User: How does this nanobody sit on its target, the flagellar protein FlgN from an unclassified Curtobacterium?

Target: MGANELSAALWRQREVLDLLLFKYEEEHLLLAAGKSRWIPQATREIETVVDQLRTAALRTSLAMATVGEEWGFPEDGKLGDVVTAAPTEAWKDIFGKHRDALKEQTHHIRQLRDTNDQLLRQALRSTQEMLSALSTPADTYTADGGSDRSTASPALVDTKA

Starting design: QVQLQESGGGLVQAGSSLRLACAATGSSSIPDVMGWYRQAPGKQRGMVAIITSGGTTYYADSVKGRFTISRDNAKNTVYLQMNSLKPEDTATYYCHAANFDLDGPLAGFEKYWGQGTQVTVSS

Expert: All structures and outcomes here are computed, with each effect judged from a modelled interface rather than measured. Numbering is sequential along each chain, without an antibody scheme.

The binder lies against FlgN's helices, mostly through CDR3. Its Phe100 and Phe109 cover a patch formed by target Leu53, Arg54, Ala57 and Leu58, while the loop between them reaches target Gln13, Arg110 and Arg113. In CDR1, Asp32 pairs with target Arg54. CDR2 rests on target Leu58 and Leu62, and framework Tyr37 meets target Glu75 in a loop.

User: Binder Phe109 rests on target Ala57 and Leu58. Is predicted binding increased, decreased or unchanged by p.Phe109Leu?

Expert: Decreased. The mutant cannot be placed reliably, but leucine may cover this patch less well than a broad ring. The starting design remains the parent sequence, which is replaced only when a mutant improves on it.

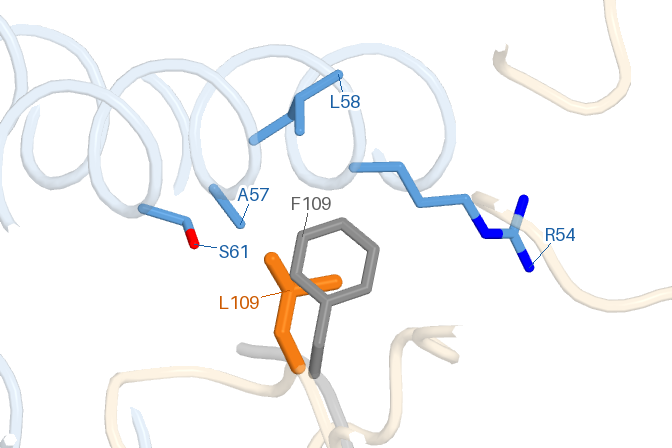
The p.Phe109Leu site, with the old side chain gray, the new one orange, and target Arg54, Ala57, Leu58 and Ser61 blue. Here and below, any dashes link polar atoms that lie close in one sampled model; some don't hold up in repeat predictions, and the text doesn't count them.

User: In CDR1, Val33 touches target Leu58. With p.Val33Ala, would the binder be expected to hold on more firmly?

Expert: No, less firmly. No dependable pose emerges; alanine may be too short to support that hydrophobic contact.

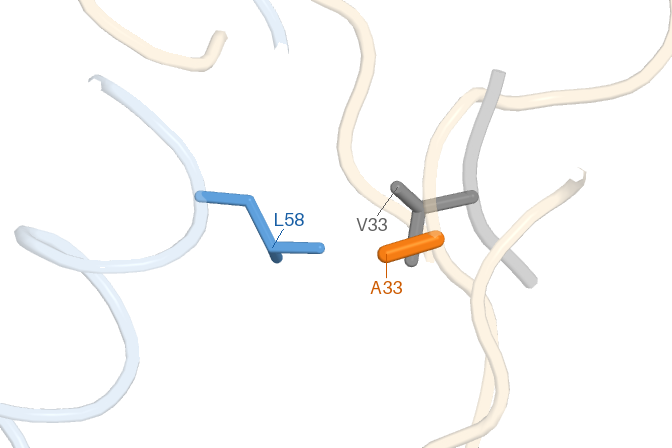
The p.Val33Ala site beside target Leu58.

User: Binder Phe100 lies against target Leu53, Arg54 and Ala57, and binder Gly108 grazes that alanine. Does p.Phe100Tyr + p.Gly108Ala strengthen the predicted hold?

Expert: No, it gets weaker, and the pose is uncertain. Either the added hydroxyl or the loss of glycine's flexibility could be responsible.

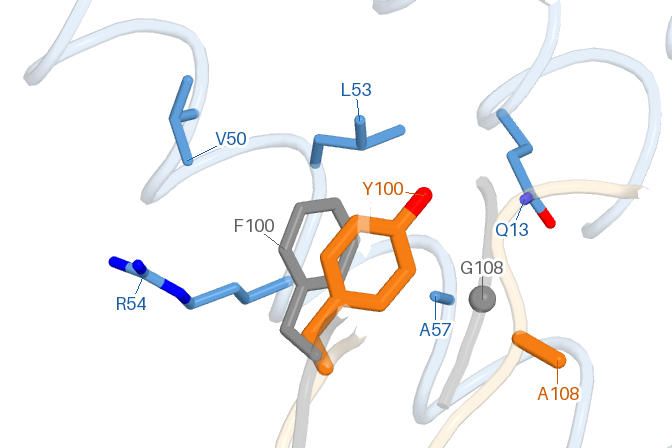
The p.Phe100Tyr + p.Gly108Ala sites with target Gln13, Leu53, Arg54 and Ala57.

User: Does predicted binding survive p.Phe100Asp, at that same patch, intact?

Expert: No, it weakens greatly. There is no trustworthy pose, but a charge probably suits this largely nonpolar surface much less than a ring.

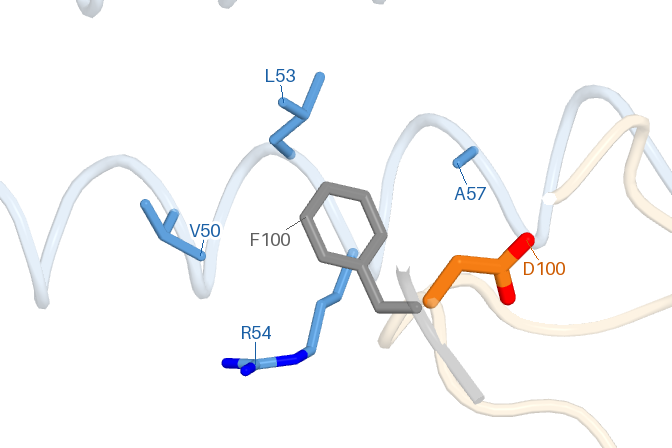
The p.Phe100Asp mutant laid onto the earlier pose, with target Val50, Leu53, Arg54 and Ala57.

User: Binder Asp103 touches target Arg110 and forms a salt bridge with Arg113, while binder Pro105 skims target Leu102, Lys103 and Thr106. How would you classify predicted binding after p.Asp103Tyr + p.Pro105Met?

Expert: Decreased. The new tyrosine contacts both arginines, and the methionine meets target Gln13 and Ala57, but the binder shifts and loses some CDR2 packing. Losing the charge or proline's rigidity may explain it.

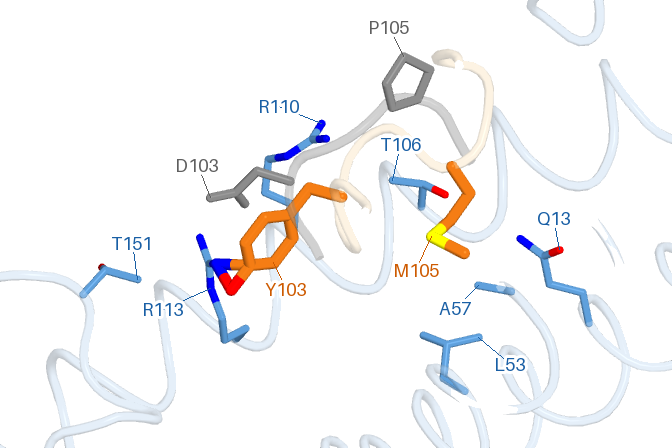
The p.Asp103Tyr + p.Pro105Met sites with target Gln13, Ala57, Arg110 and Arg113.

User: Binder Leu106 touches target Leu79 and Leu102, and its backbone hydrogen-bonds to target Gln13. Binder Phe109 covers target Ala57 and Leu58. Would p.Leu106Gly + p.Phe109Tyr give a firmer predicted hold?

Expert: Yes, firmer, and this becomes the parent sequence. Glycine gives up the packing but keeps the backbone bond. Tyrosine preserves the ring contacts and adds a hydrogen bond to the backbone of target Arg54. That bond or a freer loop could help, though neither edit is tested alone.

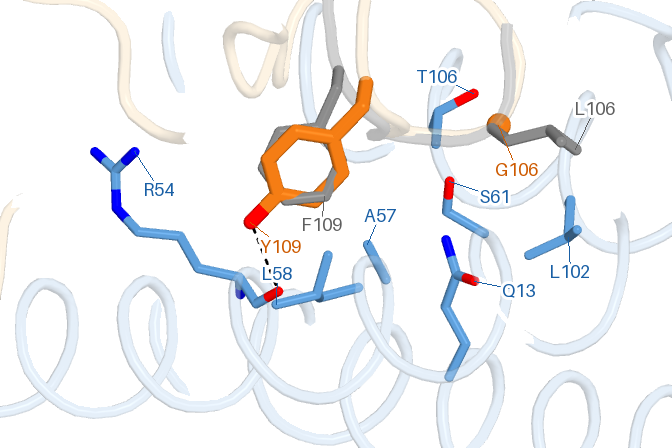
The p.Leu106Gly + p.Phe109Tyr sites with target Gln13, Arg54, Ala57 and Leu58.

User: Near that tyrosine, binder Ala107 bonds through its backbone to target Gln13. Does p.Ala107Thr + p.Tyr109Asp strengthen modelled binding?

Expert: No, it gets much weaker. The binder moves, leaving threonine brushing target Lys78 and Leu79 and aspartate without a stable partner. Loss of the ring is a plausible cause.

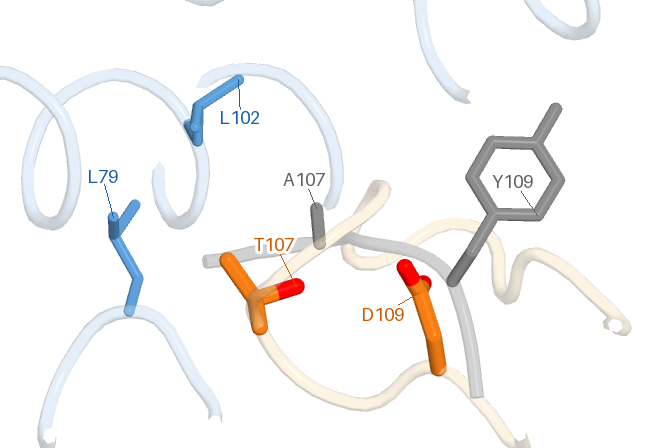
The p.Ala107Thr + p.Tyr109Asp sites, with the old binder laid onto the new pose near target Leu79 and Leu102.

User: The binder's own Leu102 now only grazes target Leu20, Leu53 and Arg113. Does predicted binding survive p.Leu102Phe?

Expert: Yes, intact and about level, so the edit is not kept. The ring packs against target Leu53, Thr106, Ile109 and Arg110, but binder Gly106 loses its bond to target Gln13, perhaps offsetting the gain.

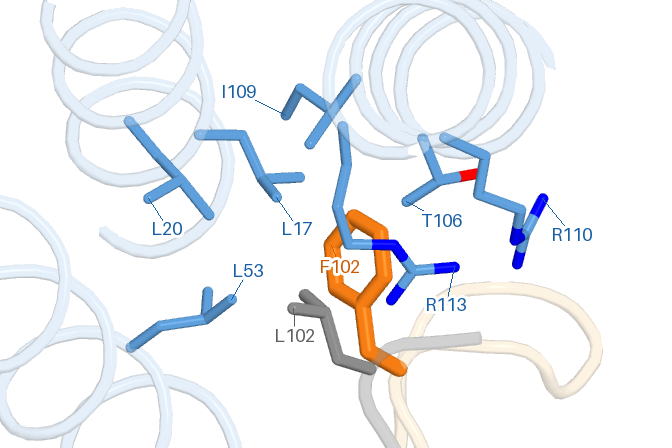
The p.Leu102Phe site with target Leu53, Thr106, Ile109 and Arg110.

User: For that same lightly engaged leucine, does p.Leu102Lys leave predicted binding increased, decreased or unchanged?

Expert: Sharply decreased. Lysine hardly reaches target Arg110, and the shifted binder loses its bonds to target Gln13 and salt bridge to Arg113. A positive charge probably fits poorly among leucines and arginines.

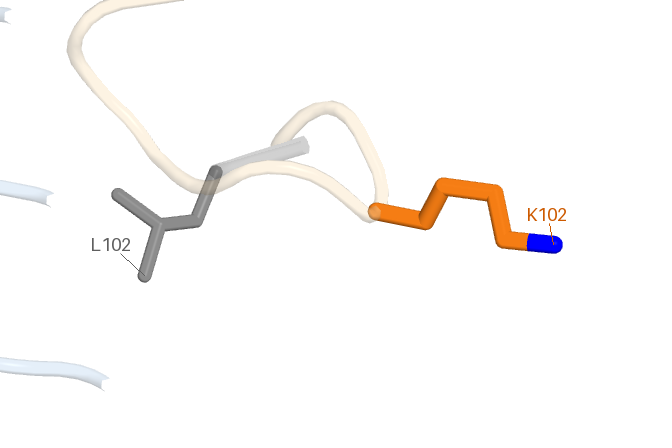
The p.Leu102Lys site, with the old binder laid onto the new pose.

User: Asp101 in CDR3 has no consistent target contact. Would the modelled binder hold more firmly with p.Asp101Thr?

Expert: Yes, more firmly, and the edit joins the parent sequence. Threonine has no regular partner either, but binder Leu102 now packs against target Leu20, and backbone bonding to target Arg110 moves from binder Asp103 to Leu102 and Gly104. The benefit may come indirectly, through loop shape.

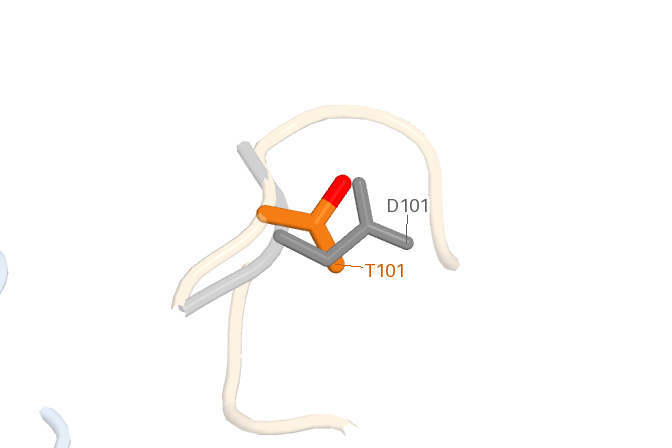
A close view of p.Asp101Thr.

User: Binder Leu102 has those new contacts, while Ser29 in CDR1 has no lasting ones. Does p.Ser29Phe + p.Leu102Phe strengthen predicted binding?

Expert: No, it gets weaker. Binder Phe29 finds no steady partner, and Phe102 adds packing on target Leu53, Ile109 and Arg110. Losing a hydrogen bond to target Glu75 and the salt bridge to Arg113 may outweigh that.

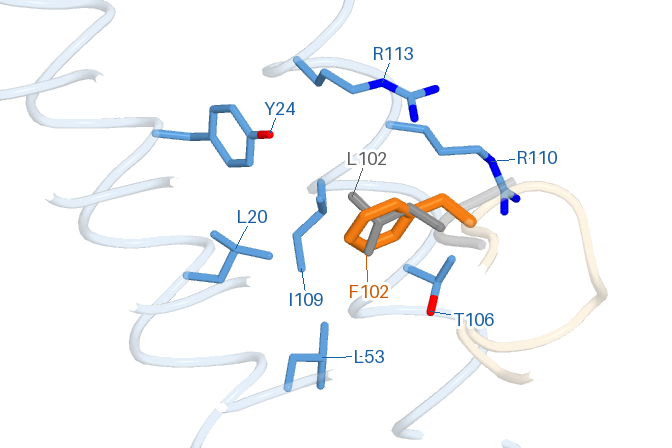
The p.Leu102Phe site with target Leu20, Leu53, Ile109 and Arg110.

User: Does predicted binding survive p.Leu102Phe alone, now that the leucine rests on target Leu20?

Expert: No, it weakens. The ring keeps that contact and adds target Leu53, Thr106, Ile109 and Arg110 to its packing, so the contacts do not explain the decline.

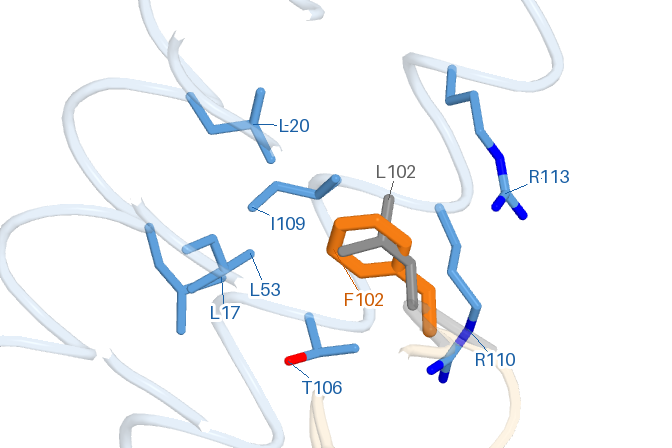
The p.Leu102Phe site among target Leu20, Leu53, Thr106, Ile109 and Arg110.

User: Binder Phe100 covers target Leu53, Arg54 and Ala57, and binder Gly106 now bonds to target Thr106. How would you classify predicted binding after p.Phe100Trp + p.Gly106Phe?

Expert: Greatly decreased. Tryptophan trades target Ala57 for Val50, the new phenylalanine meets target Leu102, and binder Lys111 loses its salt bridge to target Glu75. Extra bulk at either site may distort the loop.

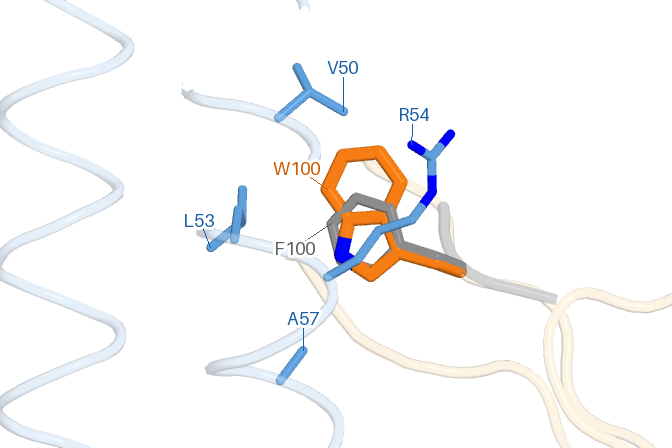
The p.Phe100Trp site with target Val50, Leu53, Arg54 and Ala57.

User: Binder Tyr109 bonds to the backbone of target Arg54 and covers Ala57 and Leu58. Would p.Tyr109Val make the predicted hold firmer?

Expert: No, far less firm, with no reliable pose. Valine offers neither ring nor hydroxyl, and this lone edit suggests that tyrosine is an anchor.

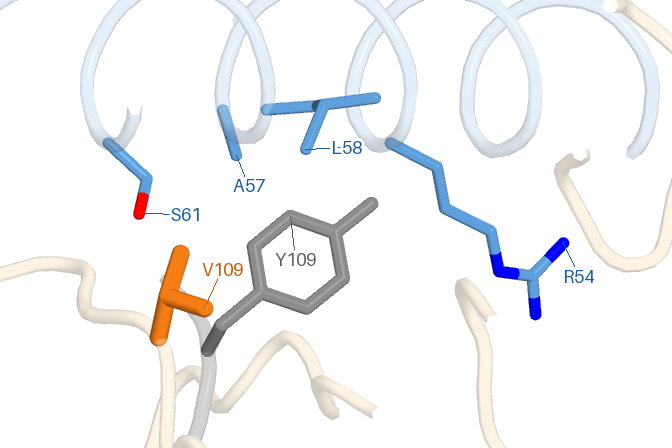
The p.Tyr109Val site with target Arg54, Ala57, Leu58 and Ser61.

User: Binder Val33 now just brushes target Leu58, which that tyrosine also touches. Does p.Val33Ser + p.Tyr109Arg strengthen computed binding?

Expert: No, it gets much weaker. Serine makes no stable contact. Arginine still lies on target Ala57 and Leu58 but lacks the backbone bond, and target Arg54 may repel it. Either edit could contribute.

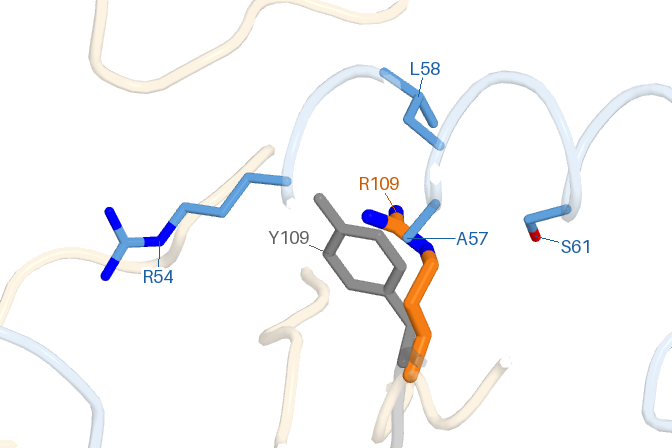
The p.Tyr109Arg site with target Arg54, Ala57, Leu58 and Ser61.

User: Binder Asp103 still touches target Arg110 and pairs with Arg113. Does predicted binding survive changing it along with the tyrosine, in p.Asp103Trp + p.Tyr109Val?

Expert: No, it weakens severely, and the pose is unresolved. The valine already does comparable harm alone, so this says little about tryptophan.

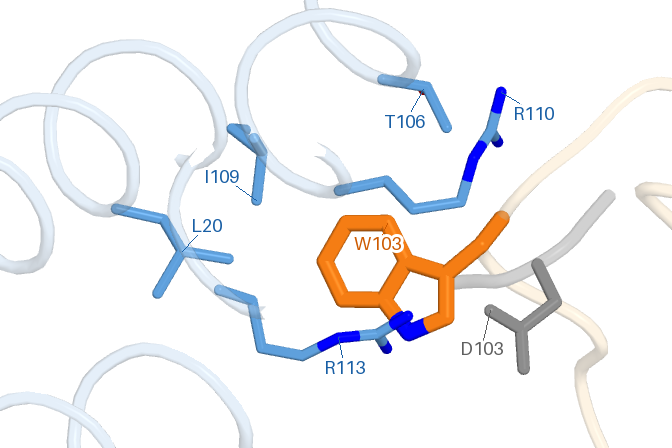
The p.Asp103Trp site with target Thr106, Ile109, Arg110 and Arg113.

User: Asn99 in CDR3 has no steady target partner, while binder Leu102 touches target Leu20 and bonds to Arg110. Is predicted binding increased, decreased or unchanged by p.Asn99Ile + p.Leu102Phe?

Expert: Increased, and both edits enter the parent sequence. Phenylalanine keeps the backbone bond and nestles among target Leu17, Leu53, Thr106, Ile109 and Arg110, although the salt bridge to target Arg113 is among the contacts lost. Isoleucine has no regular target contact. Since the phenylalanine alone hurts this same background, isoleucine probably helps by adjusting the loop.

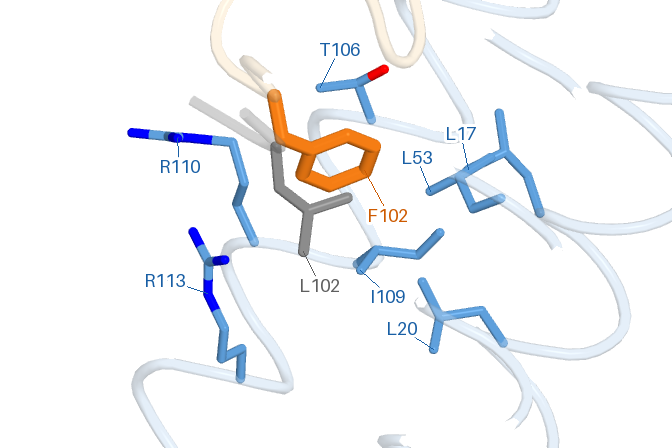
The p.Leu102Phe site with target Leu17, Leu53, Thr106, Ile109 and Arg110.

User: Binder Ala107 bonds to target Gln13 and touches Leu53, and binder Tyr109 retains its contacts. Would p.Ala107Ile + p.Tyr109Glu be expected to hold more firmly?

Expert: No, much less firmly. In a shifted pose, isoleucine meets target Gln13, Leu17 and Leu53, while glutamate only hydrogen-bonds to target Ser61. Losing the aromatic anchor again seems the likelier cause.

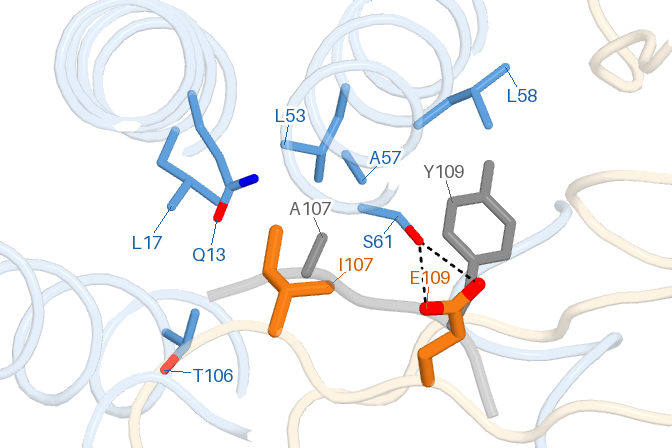
The p.Ala107Ile + p.Tyr109Glu sites with target Gln13, Leu17, Leu53 and Ser61.

User: Which design comes out best overall?

Expert: The one carrying p.Asn99Ile + p.Asp101Thr + p.Leu102Phe + p.Leu106Gly + p.Phe109Tyr. It is predicted to bind far better than the start, with a confidently modelled interface.

Final design: QVQLQESGGGLVQAGSSLRLACAATGSSSIPDVMGWYRQAPGKQRGMVAIITSGGTTYYADSVKGRFTISRDNAKNTVYLQMNSLKPEDTATYYCHAAIFTFDGPGAGYEKYWGQGTQVTVSS

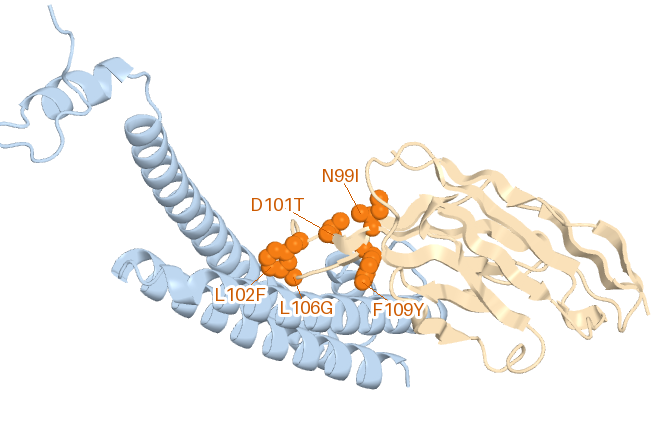
The whole final complex, with the target pale blue, the binder pale orange and side chains that differ from the start as orange spheres.

User: What does this target want from a binder?

Expert: The predictions favor aromatic CDR3 side chains against its helices. Binder Tyr109 covers target Ala57 and Leu58 while bonding to the backbone of Arg54, and binder Phe100 lies on target Leu53 and Arg54. Binder Phe102 fits between target Leu17, Leu53 and Ile109, but brings an improvement only alongside binder Ile99.

Around these, they favor binder Thr101, which appears to act indirectly, and retain small Gly106 and Ala107, whose backbones bond to target Thr106 and Gln13. Binder Asp32 supplies a negative charge for target Arg54, while binder Val33, Ile50 and Tyr58 provide hydrophobic cover for target Leu58.

They argue against removing the ring at binder position 109, putting aspartate at 100 or lysine at 102, and shrinking the valine at 33. Extra packing alone does not ensure better predicted binding, so each edit needs judging within its own loop.